Client: Which surface of the target does this antibody Fv cover?

Consultant: A patch of loops and neighbouring helices on UPF0215 protein NEQ431 from Nanoarchaeum equitans. The complexes are models, so structures and binding outcomes alike are predicted, not measured.

Client: The target is: MKKFARFIGIDDGYFVRNVHKKTKLIGAITKHTILDGVLSREITIDGDDVSEKIIDMIKNSNHYYQIRGIILYGITFAGFNIADVELIYKNLGLPIIIVMERPPKDIFYKAIEKYKPNGIELIKKAGPIYKTKTPFGYTYYQVYGIDKDTASNIINNLAIVSKIPEPARVAHMIARGVTKGDSSKPRAGGDSNPGPAG

The starting Fv is: VH: QVQLQESGPGLVKPSETLSLTCTVSGGSISDYYVHWVRQAPGKGLEWLGVIYYSGSTDYNTPFTSRLTISVDTSKNQFSLKLSSVTAADTAVYYCARDEYTVTYGSGYTYEGYFDYWGQGTLVTVSS VL: EIVLTQSPDFQSVTPKEKVTITCRASQSIDSYIHWYQQKPDQSPKLLIKYASESFSGIPSRFSGSGSGTDFTLTINSLEAEDAATYYCQQSDSWPYTFGQGTKLEIK

Folding the sequences together gives this model.
Amino acid sequence: MKKFARFIGIDDGYFVRNVHKKTKLIGAITKHTILDGVLSREITIDGDDVSEKIIDMIKNSNHYYQIRGIILYGITFAGFNIADVELIYKNLGLPIIIVMERPPKDIFYKAIEKYKPNGIELIKKAGPIYKTKTPFGYTYYQVYGIDKDTASNIINNLAIVSKIPEPARVAHMIARGVTKGDSSKPRAGGDSNPGPAG
Amino acid sequence: QVQLQESGPGLVKPSETLSLTCTVSGGSISDYYVHWVRQAPGKGLEWLGVIYYSGSTDYNTPFTSRLTISVDTSKNQFSLKLSSVTAADTAVYYCARDEYTVTYGSGYTYEGYFDYWGQGTLVTVSS
Amino acid sequence: EIVLTQSPDFQSVTPKEKVTITCRASQSIDSYIHWYQQKPDQSPKLLIKYASESFSGIPSRFSGSGSGTDFTLTINSLEAEDAATYYCQQSDSWPYTFGQGTKLEIK
């Protein structure tokens, strides 16, 4: 990976179902591992707008032509707002890497079937899940518009403090900080997102 | 600190309904999933079901026709009702916390382990 | 439903020895296994989450390993207070299931 390559990491913010209708979508642009920009949009909890918001956020940024790839923190955002990697790739021409700490459970697929059945096809578009060893453990990932070995190298070059690459890790921290007030608040006795919408 | 406490009658007659309450203190119940687990005397642990913040439930297959789990957010309480009980339902009943988190995950962020358990309450099904 | 089979069912052990307890899943569950300790008349206590991650405050003599279908809880240099029943639990699929338990007694 080039020292000057820019990536955008994407994650969503804190929310409580049946209280909030929307939450933040954060894009963290890094030049290698150094934060270079932050983008934000709002997305609908359990809605269908995350793909369009990702496209809009990136296409209208000053960094669009310098960004070499998109790193999504999971395929779901704000609950069951599911990214359409095919649509995103078609509109932006940028490779997509989806990163996860762990592979999805059977429970996740069952919940999609029950609560968001039109999302099954979107999950299928993301292809098989691969794993790569980092100094911090195994990172699980899917790819669109890039081969798995190139994606593995990108993950390893950008995972400097955890097995999650810096763009996605920083996006996560910013998203929680701006919606919850503190990205590091203890879970015990604090606010957490409720379960899937019924 | 979060605490869970089970309460309810310790003796239930066969064919009647077992009814228990789990009271949560030290946190908001909108932040957690509560599961029910039971343990027959001298036996292992058996998962019964879970209730989500939304009020939706998932039950262990043998109990789908007899089990109702509910939540009363105004009282920070979860309830379990098991109908048509027999001696086989004699057990210590636990409520247990599973935290929903949006940290690093597949976007479906159940922890899947029980970090806090109630003390348990023995329910005996006997005539 | 995923069946978890623990081995052994029972073991009498000498303090300071290494103890190994196994848990085998009837199908792959990746790393979605958790280990609990239960002392008589007490609620279960979480020891290990996600196969190998030590829960906060758990003594370092407890460790876990494995992925897929075969998992191990290890107690290095057993102490008298470790006499208890140990359970594995999977969280990959509904219903959550527990192993049948492994009872450890001291000498």
């Amino acid at each position: 990976m080039k020292k000057f390559a820019r990536f955008i990491g994407i994650d969503d913010g804190y929310f409580v179902r049946n209280v909030h209708k929307k939450t933040k979508l954060i894009g963290a642009i890094t030049k290698h591992t150094i934060l270079d920009g932050v983008l934000s949009r709002e997305i609908t909890i359990d809605g269908d707008d995350v793909s369009e918001k990702i496209i809009d956020m990136i296409k209208n940024s000053n960094h669009y032509y310098q960004i070499r790839g998109i790193i999504l923190y999971g395929i779901t955002f704000a609950g069951f707002n599911i990214a359409d990697v095919e649509l995103i790739y078609k509109n932006l021409g940028l490779p997509i890497i989806i990163v996860m700490e762990r592979p999805p459970k059977d429970i996740f697929y069952k919940a999609i079937e029950k609560y968001k059945p039109n999302g099954i096809e979107l999950i299928k578009k993301a292809g098989p899940i691969y794993k790569t060893k980092t100094p911090f453990g195994y990172t699980y990932y899917q790819v669109y518009g890039i081969d798995k070995d190139t994606a593995s190298n990108i993950i390893n070059n950008l995972a400097i403090v955890s097995k999650i690459p810096e763009p996605a890790r920083v996006a996560h921290m910013i998203a929680r900080g701006v919606t919850k007030g503190d990205s590091s608040k203890p879970r015990a006795g604090g606010d957490s997102n409720p379960g899937p919408a019924g | 600190q979060v605490q869970l406490q089970e309460s309810g009658p310790g003796l239930v007659k066969p064919s009647e309904t077992l009814s228990l309450t789990c009271t949560v203190s030290g946190g908001s119940i909108s932040d957690y999933y509560v599961h029910w687990v039971r343990q027959a005397p001298g036996k292992g642990l058996e998962w019964l079901g879970v209730i989500y913040y939304s009020g939706s439930t998932d039950y262990n297959t043998p109990f789908t026709s007899r089990l109702t789990i509910s939540v009363d957010t105004s009282k920070n309480q979860f309830s379990l009702k098991l109908s048509s009980v027999t001696a086989a339902d004699t057990a210590v009943y636990y409520c247990a916390r599973d935290e929903y988190t949006v940290t690093y995950g597949s976007g479906y962020t159940y922890e899947g382990y029980f970090d806090y358990w109630g003390q348990g309450t023995l329910v005996t099904v006997s005539s | 439903e995923i069946v978890l089979t623990q081995s052994p069912d029972f073991q009498s052990v000498t303090p300071k020895e290494k103890v190994t307890i196994t848990c085998r899943a009837s199908q792959s569950i990746d790393s979605y296994i958790h280990w609990y300790q239960q002392k008589p008349d007490q609620s279960p206590k979480l020891l290990i989450k996600y196969a190998s991650e030590s829960f906060s405050g758990i003594p370092s003599r407890f460790s876990g390993s494995g992925s897929g279908t075969d998992f191990t809880l290890t107690i290095n240099s057993l102490e008298a207070e470790d006499a208890a029943t140990y359970y594995c639990q999977q969280s990959d699929s509904w219903p959550y299931t527990f192993g049948q338990g492994t009872k450890l007694e001291i000498k």

Consultant: H: and L: mark the binder's heavy and light chains, each numbered sequentially. Unprefixed residues are the target's.

Client: In CDR-H3, H:Ser106 hydrogen-bonds through its backbone to Thr76; in CDR-L1, L:Asp30 rests on Pro103. Would H:Ser106His + L:Asp30Gly be an upgrade?

Consultant: No, a large predicted downgrade. The histidine bonds to Asp11 instead, the glycine loses Pro103, and the L:Glu53 salt bridge to Arg102 breaks. The bulky ring may displace the loop.

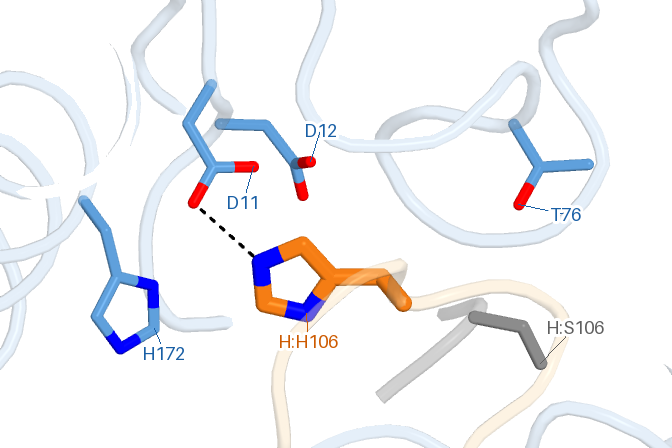
H:Ser106His near Asp11 and Thr76, with the old side chain gray, the new orange and target residues blue. The close-ups each come from a single predicted structure, whose polar contacts are dashed; the description keeps to bonds found in a majority of the models.

Client: H:Tyr100 touches Gly195, H:Val102 grazes His172, and H:Tyr108 lies against Phe80, Ile107, Phe108 and Ala111. Is H:Tyr100His + H:Val102Lys + H:Tyr108Phe + L:Asp30Gly tolerated?

Consultant: Yes, and predicted affinity even improves, making this the current lead. In a different pose, H:Lys102 meets Tyr73 and salt-bridges Asp11 and Asp12, H:Phe108 meets Arg17, and the other two make no lasting contact. Charge pairing plausibly helps, though no change is isolated.

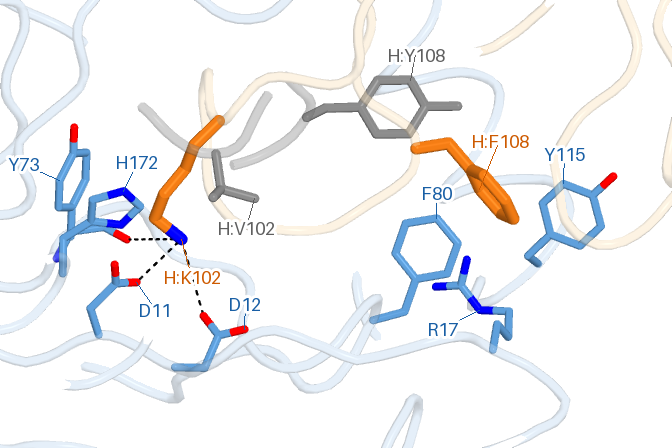
H:Tyr108Phe and H:Val102Lys with Asp11, Asp12 and Arg17.

Client: Neither H:His100 nor H:Thr109 holds the target. Evaluate H:His100Thr + H:Thr109Ile.

Consultant: Predicted affinity decreases. Both new residues engage the target's C-terminal tail around Arg187, while H:Lys102 loses both salt bridges, probably a poor exchange.

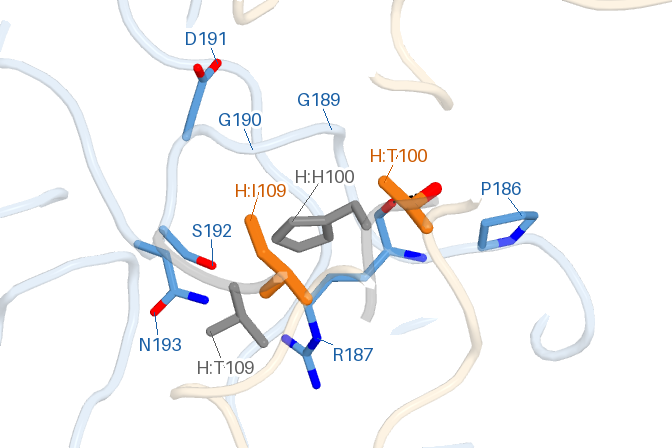
H:Thr109Ile and H:His100Thr with Arg187, Gly189 and Ser192.

Client: H:Val50 in CDR-H2 is also unengaged, and H:Phe108 touches Arg17. Suppose someone swaps in H:Val50Tyr + H:His100Glu + H:Phe108Trp. An upgrade?

Consultant: No, a modelled downgrade. Tyrosine reaches Gly195, glutamate Gly189, and tryptophan His172, Arg176 and Pro186. Bonds from H:Lys102 to Asp12 and H:Tyr104 to Thr76 disappear, and the glycine-rich tail may be too mobile to compensate.

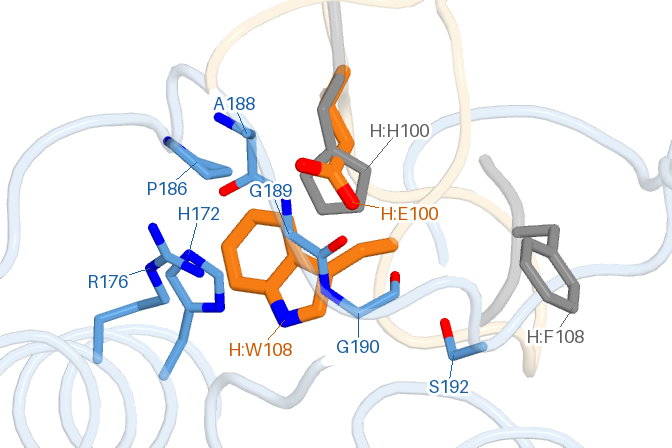
H:Phe108Trp and H:His100Glu with His172, Arg176 and Gly189.

Client: H:Lys102 pairs with both aspartates. Is H:His100Ser + H:Lys102Arg + H:Phe108Tyr tolerated?

Consultant: Yes, with predicted affinity about unchanged, so the current lead stays. Serine bonds to the tail, and tyrosine meets Lys105 and Ile107. Arginine keeps both salt bridges, suggesting either positive side chain fits.

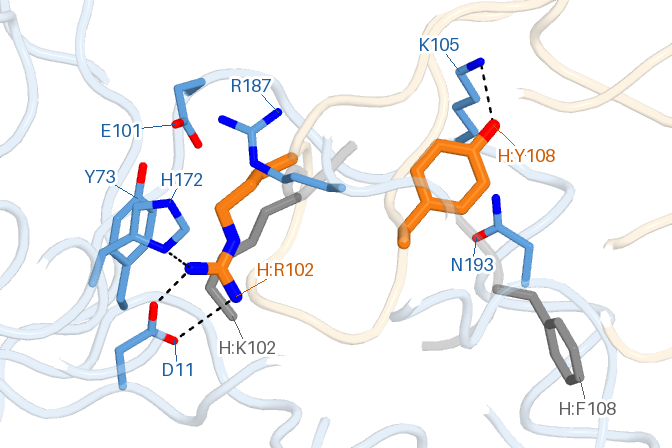
H:Lys102Arg and H:Phe108Tyr with Asp11, Tyr73 and Lys105.

Client: H:Gly26 in CDR-H1 makes no contact, whereas H:Tyr104 nestles among Ile75, Met100, Pro104 and Phe108 and bonds to Gln142. What does H:Gly26Met + H:Tyr104Ile do?

Consultant: Nothing discernible to computed affinity. Methionine stays free, isoleucine moves to Tyr73, His172 and Arg187, and H:Lys102 loses its salt bridges. The contacts don't explain why this costs so little.

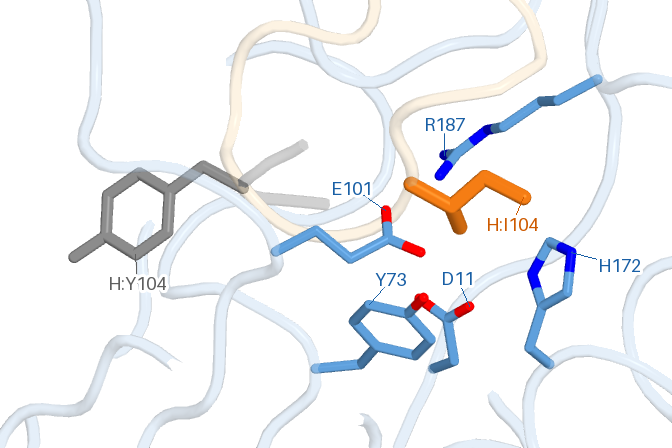
H:Tyr104Ile with Tyr73, His172 and Arg187.

Client: H:Thr103 leans on Arg102. Would H:Thr103Glu be an upgrade?

Consultant: Yes, a slight predicted upgrade, and it becomes the current lead. Glutamate lies along Pro104 and Lys105, bonding to that lysine's backbone and pairing with its charge. This lone change earns the credit, probably through charge complementarity.

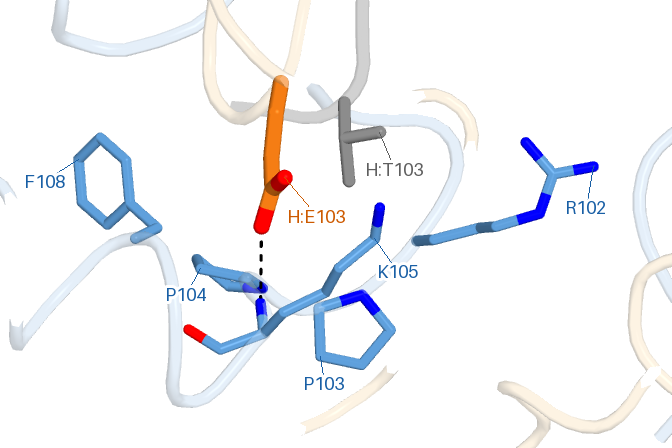
H:Thr103Glu with Arg102, Pro104 and Lys105.

Client: H:Phe108 now touches Phe15 and Arg17, H:Tyr110 holds Lys105 and Ile107, L:Gly30 is free, and L:Asp92 in CDR-L3 bonds to the Asp106 and Ile107 backbone. Is H:Phe108Trp + H:Tyr110Phe + L:Gly30Asp + L:Asp92Asn tolerated?

Consultant: Yes, with expected affinity about level, so nothing carries forward. Tryptophan reaches Phe80, Ala111, Tyr115 and the tail, L:Asp30 brushes Pro103, and the other two preserve their contacts. Losing the H:Lys102 bridge to Asp11 may offset the added packing.

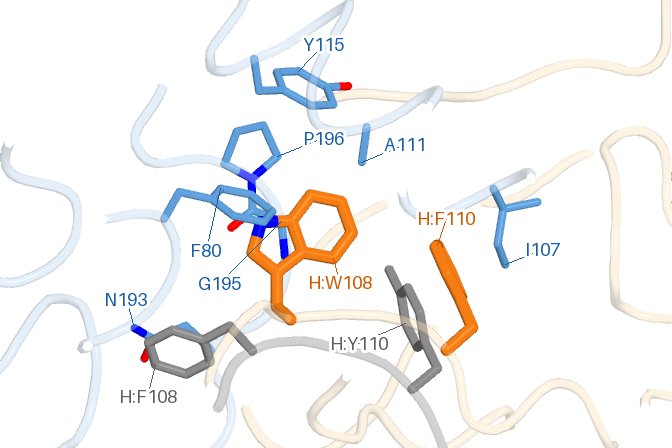
H:Phe108Trp and H:Tyr110Phe with Phe80, Ile107 and Tyr115.

Client: Evaluate H:His100Thr + H:Phe108Trp, replacing the free histidine and the ring on Phe15 and Arg17.

Consultant: Modelled affinity decreases. Both bond to the tail, though tryptophan keeps Phe15. H:Glu103 and H:Tyr104 lose bonds to Lys105 and Ile75 respectively, suggesting the loop is pulled from its seat.

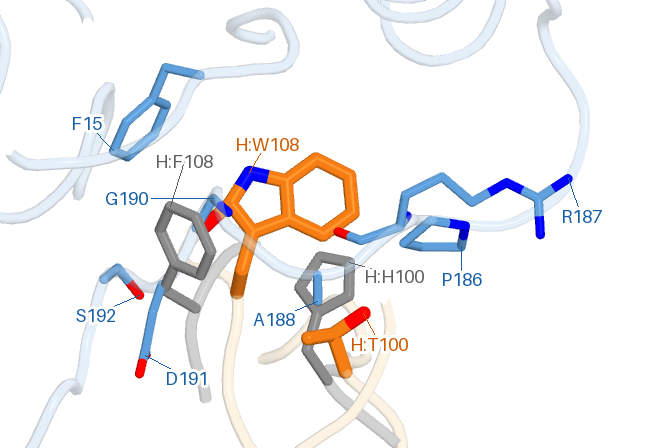
H:Phe108Trp and H:His100Thr with Phe15, Arg187 and Gly190.

Client: H:Thr109 skims the target's Phe108, and H:Tyr110 sits on Ile107. Would H:Thr109Ile + H:Tyr110Phe improve binding?

Consultant: No, the prediction is more of a wash. Isoleucine settles against Phe108, while phenylalanine keeps Ile107 and the backbone bond to Lys105, so the hydroxyl seems dispensable.

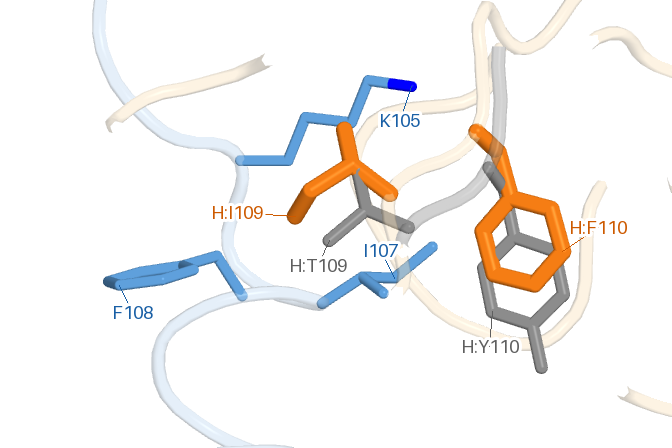
H:Tyr110Phe and H:Thr109Ile with Lys105, Ile107 and Phe108.

Client: With H:His100 still free, H:Phe108 on Phe15 and Arg17, and H:Tyr110 on Ile107, is H:His100Thr + H:Phe108Tyr + H:Tyr110Trp tolerated?

Consultant: No, predicted affinity is lost. Threonine finds no partner, tyrosine moves to Gly79 and Phe80, and tryptophan retains Lys105 and Ile107. These contacts offer no clear cause.

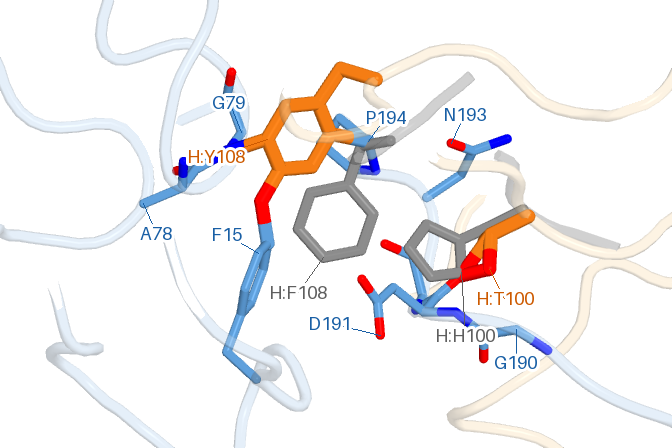
H:Phe108Tyr and H:His100Thr with Phe15 and Gly79.

Client: From those same contacts, with L:Asp92 on the Asp106 and Ile107 backbone, evaluate H:Phe108Trp + H:Tyr110Phe + L:Asp92Asn.

Consultant: Predicted affinity increases, and this becomes the current lead. Tryptophan spans Arg17, Phe80 and Tyr115, perhaps filling that patch better, while the other two keep their contacts. The earlier step that also included L:Gly30Asp only drew level, so glycine appears preferable there in this combination.

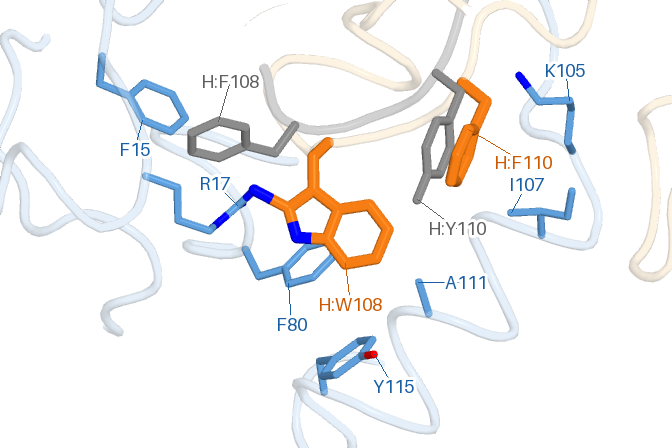
H:Phe108Trp and H:Tyr110Phe with Arg17, Phe80, Ile107 and Tyr115.

Client: H:Ile29 in CDR-H1 and H:His100 are unengaged, and H:Thr109 grazes Lys105 and Phe108. Would H:Ile29Phe + H:His100Glu + H:Thr109Ile be an upgrade?

Consultant: No, a computed wash. Phenylalanine stays free, glutamate brushes Arg17, and isoleucine meets Phe80 and Phe108. H:Ser106 loses bonds to Asp12 and Thr76, possibly cancelling any gain.

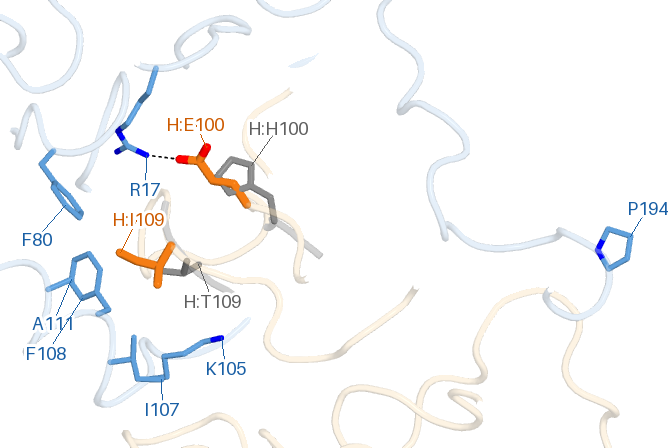
H:Thr109Ile and H:His100Glu with Arg17, Phe80 and Phe108.

Client: In CDR-H2, H:Ser54 just reaches Asn18, and H:Ser56 just reaches Tyr115. Is H:Ser54Thr + H:Ser56Asp tolerated?

Consultant: Yes, with predicted affinity essentially unchanged, so the current lead stands. Both bond to Tyr115, and aspartate pairs with Lys114. CDR-H3 loses backbone bonds to Thr76 and Gly79, which may balance that.

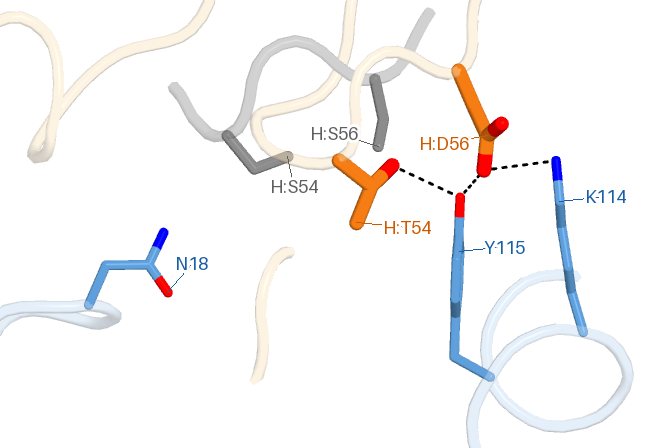
H:Ser56Asp and H:Ser54Thr with Asn18, Lys114 and Tyr115.

Client: Which design comes out best?

Consultant: The one carrying H:Tyr100His + H:Val102Lys + H:Thr103Glu + H:Tyr108Trp + H:Tyr110Phe + L:Asp30Gly + L:Asp92Asn. It is predicted to bind far better than the start, with a confidently modelled interface.

Its sequence is: VH: QVQLQESGPGLVKPSETLSLTCTVSGGSISDYYVHWVRQAPGKGLEWLGVIYYSGSTDYNTPFTSRLTISVDTSKNQFSLKLSSVTAADTAVYYCARDEHTKEYGSGWTFEGYFDYWGQGTLVTVSS VL: EIVLTQSPDFQSVTPKEKVTITCRASQSIGSYIHWYQQKPDQSPKLLIKYASESFSGIPSRFSGSGSGTDFTLTINSLEAEDAATYYCQQSNSWPYTFGQGTKLEIK

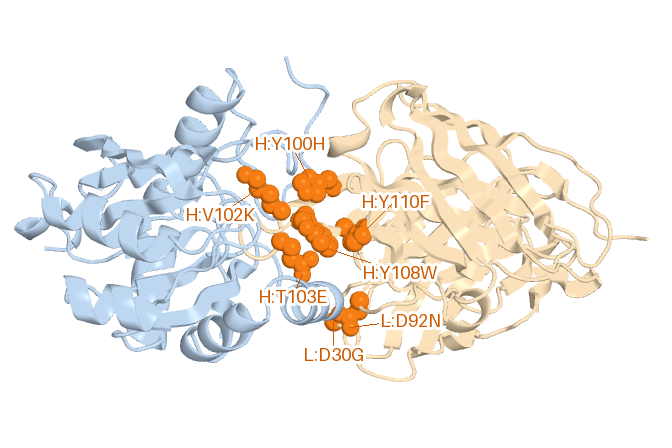
The final complex, target pale blue and binder pale orange, with changed side chains as orange spheres.

Client: So what does this target want?

Consultant: The predictions favor a CDR-H3 with small H:Ser106 and H:Gly107 against Thr76 and Gly79, an acid at H:103 for Lys105, and a large aromatic at H:108 for Arg17, Phe80 and Tyr115. H:Tyr104 occupies the hydrophobic patch around Met100, though isoleucine is tolerated. A positive H:102 accompanies an early gain, but its salt bridges are absent from the final model.

Aromatics at H:110, L:94 and L:96 surround Ile107, while L:Tyr32, L:Tyr50 and L:Glu53 hold Arg102.

The models argue against bulk at H:106 and threonine at H:100, although neither appears alone, and against restoring L:Asp30. Above all, they disfavor trading CDR-H3's central bonds for contacts with the tail.